# Tuning a minibinder against an acyl-CoA thioesterase

The surface covered by this 66-residue minibinder, on an acyl-CoA thioesterase from Deinococci, centered on the exposed edge of a beta sheet, with helices and loops around it.

Target sequence: MTNGTARESQWVVSVQTAFPNMANPLGTLFGGHVMQLMDVGASIAAQRFCRQAVVTASTEPIDFRNPIHVGEIIELKCRVAWTGRTSMIVRCEVHGENPLTGERRLCTIGHLNFVAIGPDGRPTPVPALSVSTEMERHHWETGARVREDSERRRDRKVDEPTSGS

Starting binder sequence: DDYGDFSPEAYRAVRKAMKYMKENGLENATLMSVIPDPEIKDRYRVTLLVPFGPYEARWVVFYVDL

Structure prediction before any mutation:
């Protein structure tokens, strides 16, 4: 799982107020805006982990649980959950928080696939991820499934006749 | 092979996106994503984050076809 230079991935946490321009007329944030926030926050987590430029290569199914409303605090937490040779699966958790009471609700969980690249755009190796806690093991296992699903889709396209993909 | 953990198609799209950036004076932009179009085979949606003044950046989206 790890090599001689395994690193921990720290949570990247960002907070902001949900403003009306982010929301539909009913006052709930657009899903597309939430996805954009996840991509930015996840890229930071990936960059801090590998200290290289990163590119989002795919996004995996997003688990939408609860909407975020105008006036709430949007809390985004991202960490690298799983690593391949040049790639990282970043888990993102988005909570809505009532600013007056402090109650928090999970809004969505997302997984984003990043590839580290050098200045010339070529993929570069990433550090191995240190996985020691039960939470980290579960996040790794989920990330591994996300990676396997992505690889199955790619392998199916390669193995199918040209019309199948 | 040079594409690492990208698919070969995704890597070709990355190369095309970077060429576009160089040719259009966007070397200071960040290549944020290169994601396959869900509908169109061999089309990739490319997203850049382009500095726009000292305190602002703009999202720029374009497509590359392989």
């Amino acid at each position: 799982m790890t090599n001689g230079t395994a690193r921990e991935s720290q949570w990247v946490v960002s907070v902001q107020t949900a403003f009306p321009n982010m929301a539909n007329p009913l006052g709930t944030l657009f899903g597309g805006h939430v996805m954009q926030l996840m991509d930015v926050g996840a890229s930071i987590a990936a960059q801090r982990f590998c200290r290289q430029a990163v590119v989002t290569a795919s996004t995996e199914p997003i688990d939408f649980r609860n909407p975020i409303h105008v006036g709430e605090i949007i809390e985004l937490k991202c960490r690298v959950a799983w690593t391949g040779r040049t790639s990282m699966i970043v888990r993102c958790e988005v909570h809505g928080e009532n600013p007056l009471t402090g109650e928090r609700r999970l809004c969505t969980i997302g997984h984003l696939n990043f590839v580290a690249i050098g200045p010339d755009g070529r993929p570069t190796p990433v550090p191995a991820l240190s996985v020691s806690t039960e939470m980290e093991r579960h996040h790794w296992e989920t990330g591994a499934r996300v990676r396997e699903d992505s690889e199955r889709r790619r392998d199916r396209k390669v193995d199918e006749p040209t019309s199948g993909s | 092979d040079d594409y690492g953990d990208f698919s070969p198609e995704a890597y070709r799209a990355v190369r095309k996106a970077m060429k576009y950036m160089k040719e259009n004076g966007l070397e200071n932009a960040t290549l944020m994503s290169v994601i396959p179009d869900p509908e169109i085979k061999d089309r990739y949606r490319v997203t850049l984050l382009v500095p726009f003044g000292p305190y602002e950046a703009r999202w720029v989206v374009f497509y590359v076809d392989l």

The binder's first strand paired with target T56, while its N-terminal loop and first helix lay against the target loops around T86 and P123. Nothing was measured in a lab: all structures and outcomes were computed predictions. Each round changed the parent sequence, meaning the best binder up to that point, and was judged against it.

## Round 1: D5E

Binder D5, in the N-terminal loop, hydrogen bonded to the backbone of target R85, T86 and S87, and to the side chains of the last two. With D5E applied, predicted binding was reduced, so aspartate stayed.

Glutamate kept the backbone bonds but lost the one to the T86 side chain. Since the charge was unchanged, the extra methylene probably fitted this loop less well.

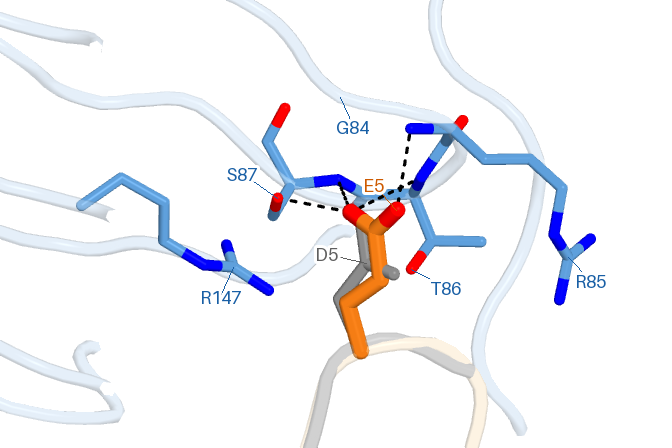
D5E, with the old side chain in gray, the new one in orange, and target G84, R85, T86, S87 and R147 in blue. These views use one predicted model apiece and draw its polar contacts as dashes; the text follows the consensus of the predictions, so the two can differ.

## Round 2: K41E

Binder K41 sat in a loop with no lasting target contact. Per the model, K41E probably left recognition of the target intact, and the parent sequence was retained.

Glutamate found no steady partner either, which may explain why reversing the charge mattered so little.

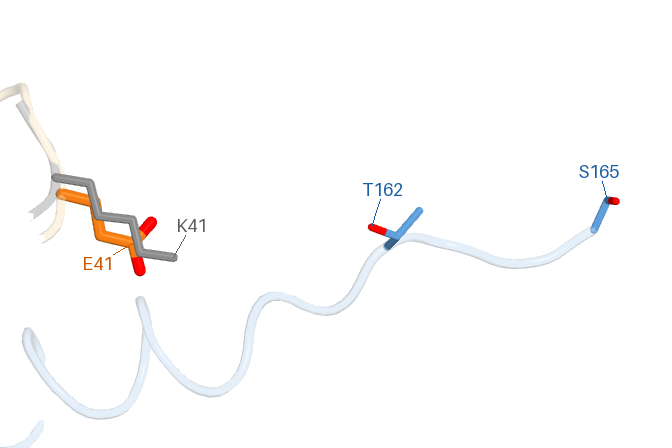
K41E with target T162 and S165.

## Round 3: T30R+K41P+E56D

Binder T30 in the first strand, K41 in a loop and E56 in the third strand all lacked steady target contacts. In the parent sequence, the trio seemed favorable to predicted binding, and all three were carried forward.

R30 only grazed target S43 and Q47, while P41 and D56 stayed off the interface. Elsewhere, binder I35 gained packing against target A57 and S58, and target V55 picked up binder F6 while losing binder V34. The binder may have settled differently, but no single substitution could be credited.

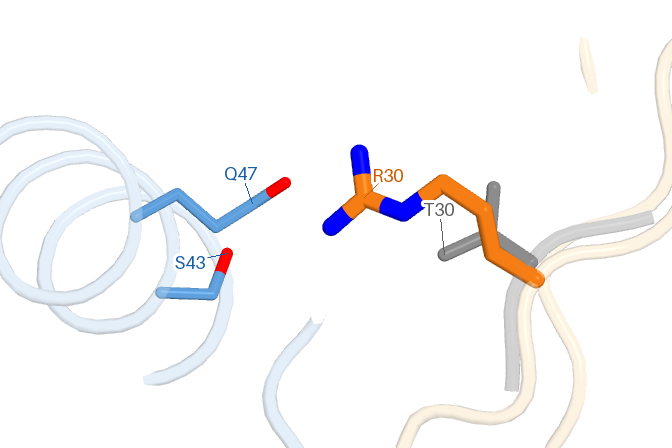
T30R with target S43 and Q47.

## Round 4: L31K

Binder L31, in the first strand, rested against target V55. Compared with the parent sequence, L31K produced tighter modelled binding and was kept.

Lysine formed a salt bridge with target D39, hydrogen bonded to T56 and lay against S43. Binder M32 and V34 now covered target V55. The gain probably came from a flexible, positive side chain reaching an acidic partner while its neighbors took over the hydrophobic packing.

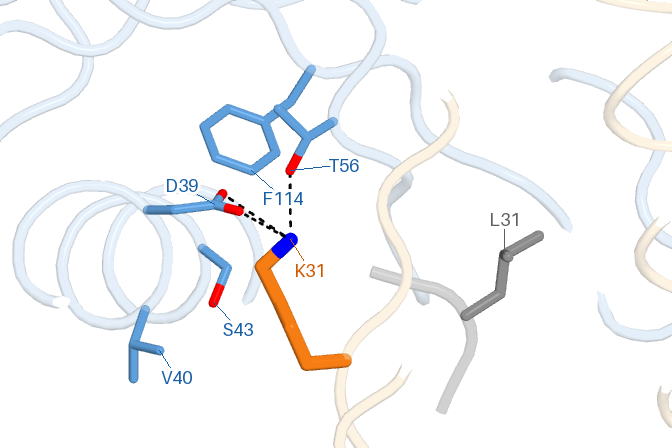
L31K with target D39, V40, S43 and T56, the old binder overlaid on the new pose.

## Round 5: S7E+M32L+V34N

Binder loop residue S7 touched target R154, while strand residues M32 and V34 contacted target V55 and paired with the T56 backbone. Basically, this combination pushed predicted binding sharply downward, and it was dropped.

E7 gained a salt bridge with R154, and L32 preserved methionine's contacts. N34 kept its backbone bond but lost V55, and binder I35 came away from target A57 and S58. A polar amide in a hydrophobic spot was a plausible cause, though V34N was not tested alone.

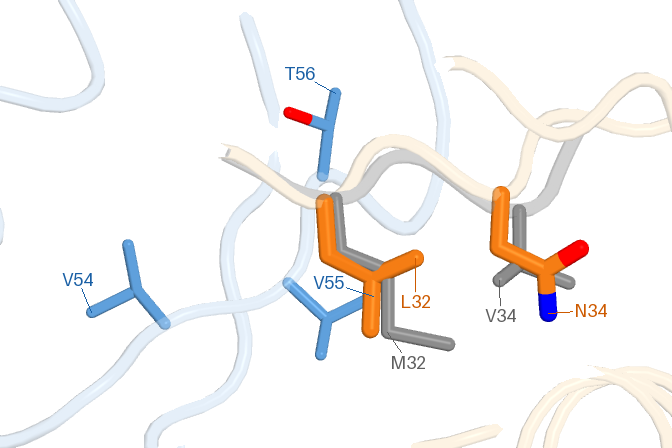
M32L and V34N with target V54, V55 and T56.

## Round 6: M18K+S33N+W59Q

Binder M18, in the first helix, touched target G121. In the binder's sheet, S33 met target T56, and W59 lay on target Q36 and V40. For this variant, binding was expected to fall far below that of the parent sequence, which was retained.

The binder could no longer be placed reliably, so its new contacts were unknown. Losing two large hydrophobic side chains may have hurt, but the three effects could not be separated.

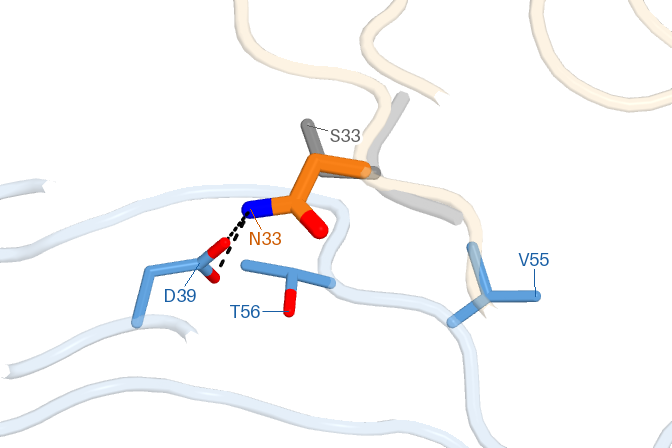
S33N with target D39, V55 and T56.

## Round 7: D5N

Binder D5 still held its hydrogen bonds to target R85, T86 and S87. With D5N applied, computed binding was greatly reduced, and the substitution was discarded.

No dependable pose emerged. Asparagine is nearly the size of aspartate, but it is neutral and replaces an accepting oxygen with a donor group. Backbone NH groups suit a carboxylate, so this loop likely depended on the charge as well as the shape.

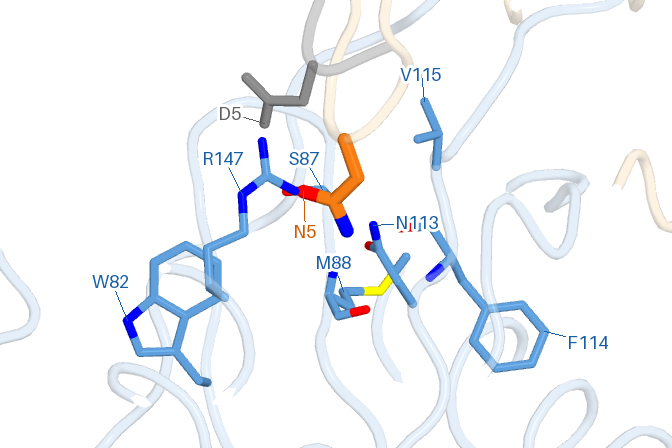
D5N overlaid on the parent pose, with target residues including S87, N113, V115 and R147.

## Round 8: K31R

Binder K31 formed a salt bridge with target D39, bonded to T56 and packed against D39 and S43. Per the model, K31R probably impaired recognition of the target, so lysine remained.

Arginine kept the salt bridge and hydrogen bonded to both S43 and T56, but lost the packing against D39. Its broad guanidinium group perhaps fitted less neatly than lysine's compact amine.

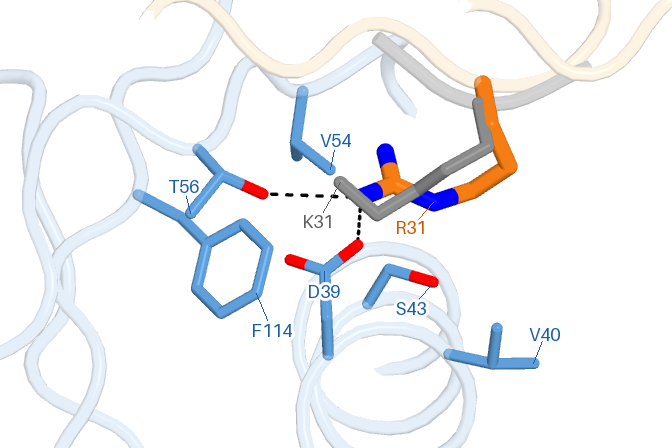
K31R with target D39, V40, S43 and T56.

## Round 9: K31E

This substitution reversed the charge of binder K31, the partner of target D39 and T56. Placed in the parent sequence, K31E appeared strongly unfavorable to modelled binding and was not kept.

Glutamate touched target V40 and bonded to S43, but the salt bridge and T56 bond were gone, and its negative charge sat near D39. Repulsion would explain why it fared worse than either basic residue.

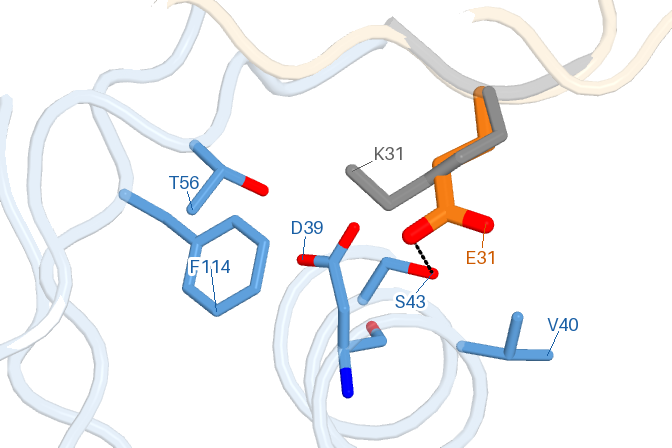
K31E with target D39, V40, S43 and T56.

## Round 10: F6M+R15T+P41N

Binder loop residue F6 nestled among target V55, A57, V115, I117 and P123. Binder R15, in the helix, bonded to the backbone of target D120, and P41 had no steady partner. Against the parent sequence, these substitutions produced much looser predicted binding and were set aside.

The pose was too uncertain to read. Removing an aromatic ring from a hydrophobic patch was a reasonable suspect, although the other two changes may have contributed.

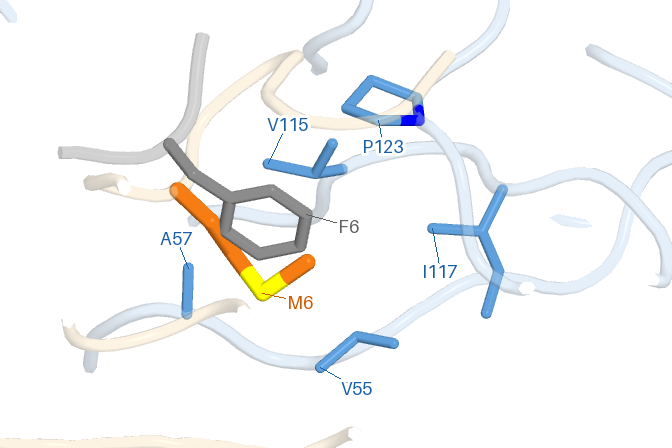
F6M overlaid on the parent pose, with target V55, A57, V115, I117 and P123.

## Round 11: D5Q

Here glutamine replaced binder D5, the hydrogen bonding partner of target R85, T86 and S87. Basically, D5Q drove computed binding steeply downward, and aspartate stayed.

The model found no convincing placement. Glutamine is both longer and neutral. Since both amides did worse than glutamate, charge appeared to matter most here, with length second.

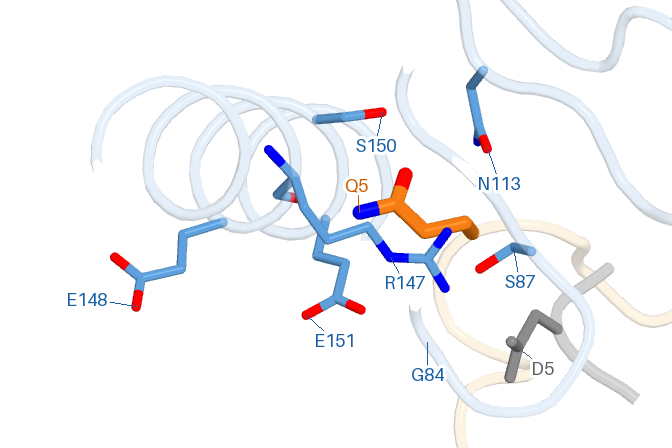
D5Q overlaid on the parent pose, with target residues including G84, S87, N113 and R147.

## Round 12: D2S+G4Q+M32Y

In the binder's N-terminal loop, D2 formed a salt bridge with target R85, and G4 brushed target R85, T86 and P123. Binder M32 lay along target V55 and T56. With this variant, binding was expected to decrease greatly, so the parent sequence stood.

There was no trustworthy pose to explain why. The missing charge, a side chain where glycine had allowed flexibility, or a bulky ring at the strand pairing could each have been responsible.

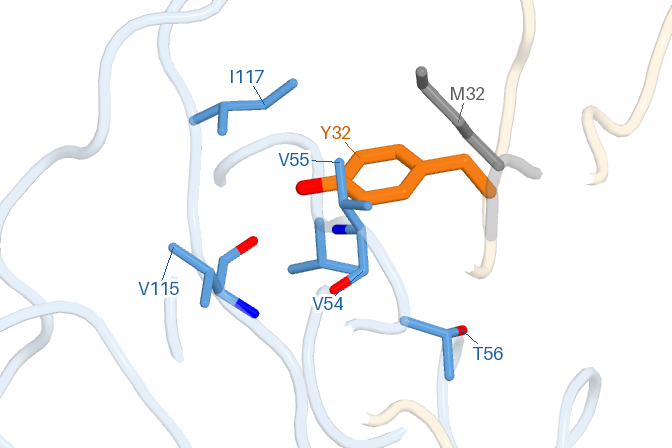
M32Y overlaid on the parent pose, with target V54, V55, T56, V115 and I117.

## Round 13: V14F+R15K+M32R

On the binder's helix, V14 lightly touched target V55 and G121, and R15 bonded to the target D120 backbone. Binder M32 contacted target V55 and T56. With all three substitutions applied, predicted binding was severely reduced, and none was kept.

The binder's position was unresolved. Crowding at position 14 or a charge beside hydrophobic V55 might have disrupted the fit.

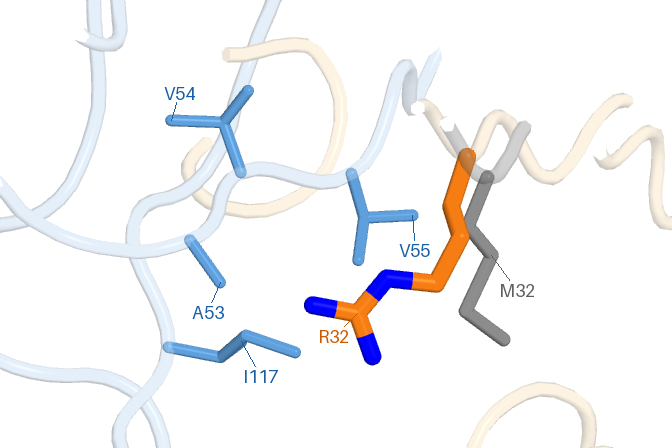
M32R overlaid on the parent pose, with target A53, V54, V55 and I117.

## Round 14: Y11S

Binder Y11, in the helix, leaned on target P123. Per the model, Y11S probably impaired recognition badly, so tyrosine was retained.

No reliable complex was obtained. Aromatic rings pack well against proline, and serine was presumably too small to replace that surface.

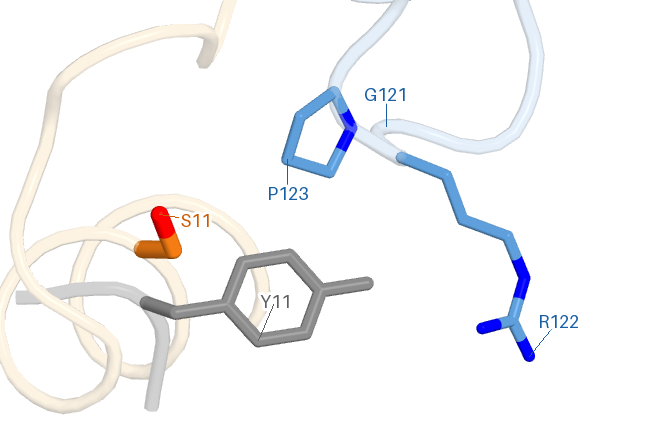
Y11S overlaid on the parent pose, with target G121, R122 and P123.

## Round 15: V34W

Binder V34 touched target V55 and shared a backbone hydrogen bond with T56. In the parent sequence, V34W seemed highly unfavorable to predicted binding and was rejected.

Its contacts could not be assigned with confidence. Valine is compact, nonpolar and well suited to strands, whereas an indole may have been too large to let the two backbones meet.

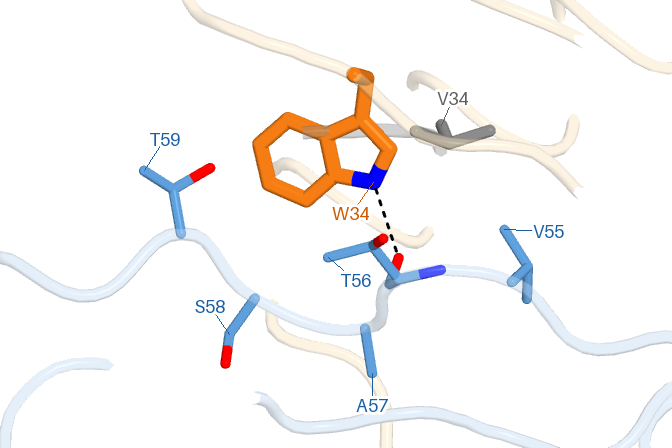
V34W with target V55, T56, A57, S58 and T59.

## Round 16: R15K

Binder R15, which bonded to the backbone of target D120, was now changed alone. Compared with the parent sequence, R15K produced roughly equivalent modelled binding, and arginine stayed.

Lysine made no persistent contact, suggesting that the hydrogen bond was dispensable. The drop in round 13 therefore more likely involved V14F, M32R or the combination.

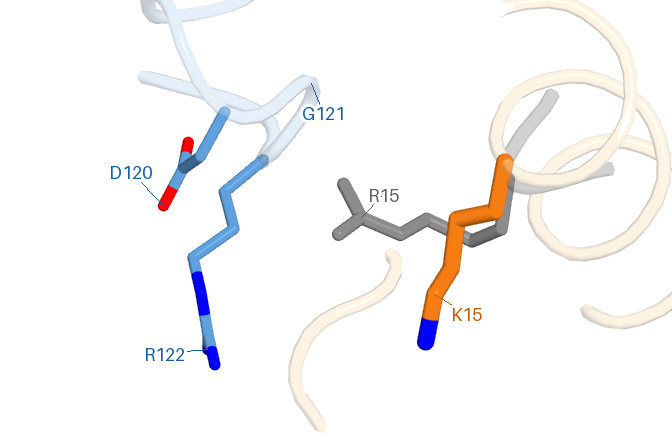
R15K with target D120, G121 and R122.

## Round 17: A10F

Binder A10, in the helix, had no regular contact with the target. Basically, A10F pushed predicted binding upward, and it joined the parent sequence.

The new ring packed against target A57 and V115. Binder F6 traded target V55 and I117 for N113 and R147, binder Y3 gained a backbone hydrogen bond to target R85, and binder D5 lost its bond to the T86 side chain. Phenylalanine probably helped by covering hydrophobic surface beyond alanine's reach.

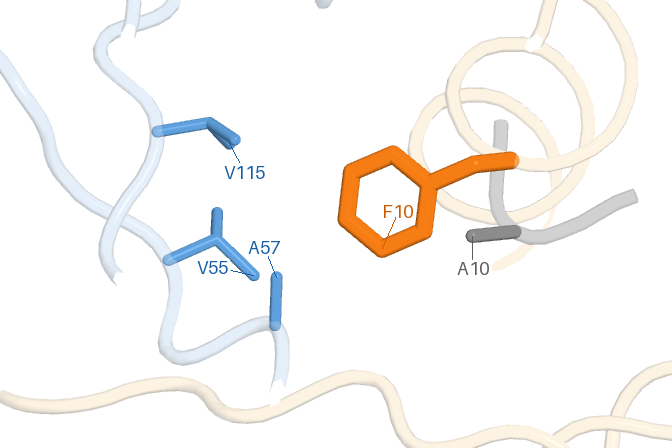
A10F with target V55, A57 and V115.

## Round 18: P38E

Binder P38, in a loop, made only glancing contact with target K157. For P38E, binding was expected to stay about level with the parent sequence, so proline remained.

Glutamate formed no steady contact, despite its complementary charge. An exposed pair like this may gain little over staying solvated.

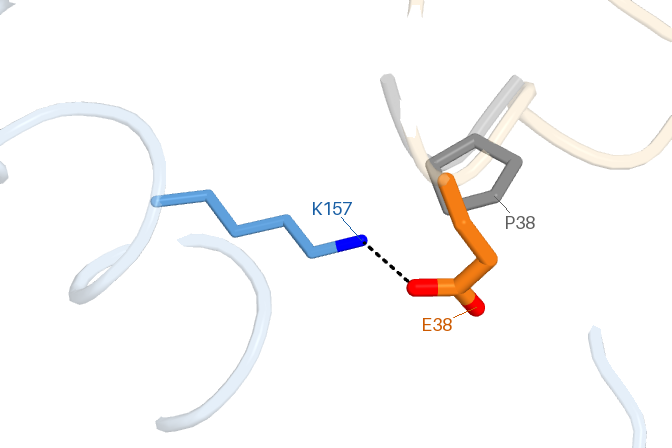
P38E with target K157.

## The best design

Final binder sequence: DDYGDFSPEFYRAVRKAMKYMKENGLENARKMSVIPDPEIPDRYRVTLLVPFGPYDARWVVFYVDL

The best design came from round 17 and carried A10F+T30R+L31K+K41P+E56D. Its predicted binding was far better than that of the starting binder, and its interface was modelled with confidence.

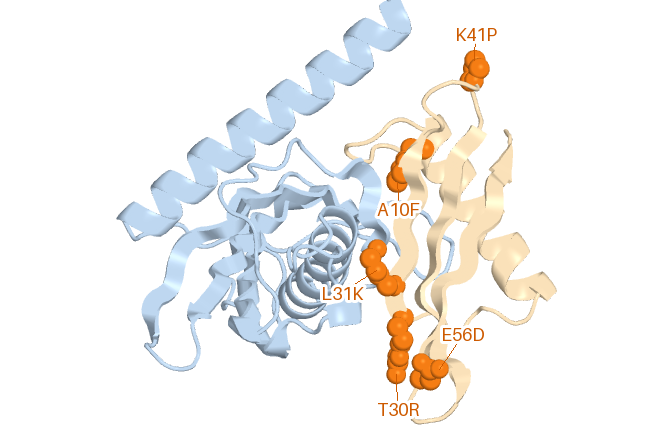
The final complex, with the target in pale blue, the binder in pale orange and side chains that differ from the start as orange spheres.

## What this target wants from a binder

The predictions favored two charged anchors: aspartate at binder position 5 for the target's R85 to S87 segment, and lysine at position 31 for target D39. Even the conservative alternatives, glutamate and arginine respectively, fell short.

Along the sheet edge, they favored backbone pairing with target T56, with modestly sized nonpolar residues, binder M32 and V34, covering target V55. Aromatics at binder positions 6, 10 and 11 suited the patch formed by target A57, V115, I117 and P123. Binder M18, I35 and W59 added packing, though their individual worth was not isolated. Positions 15, 38 and 41 tolerated the single substitutions tried.

The changes to avoid, by these predictions, were neutralizing position 5, placing an acid opposite target D39, shrinking Y11 to serine, and putting a bulky residue, or possibly a polar one, at position 34.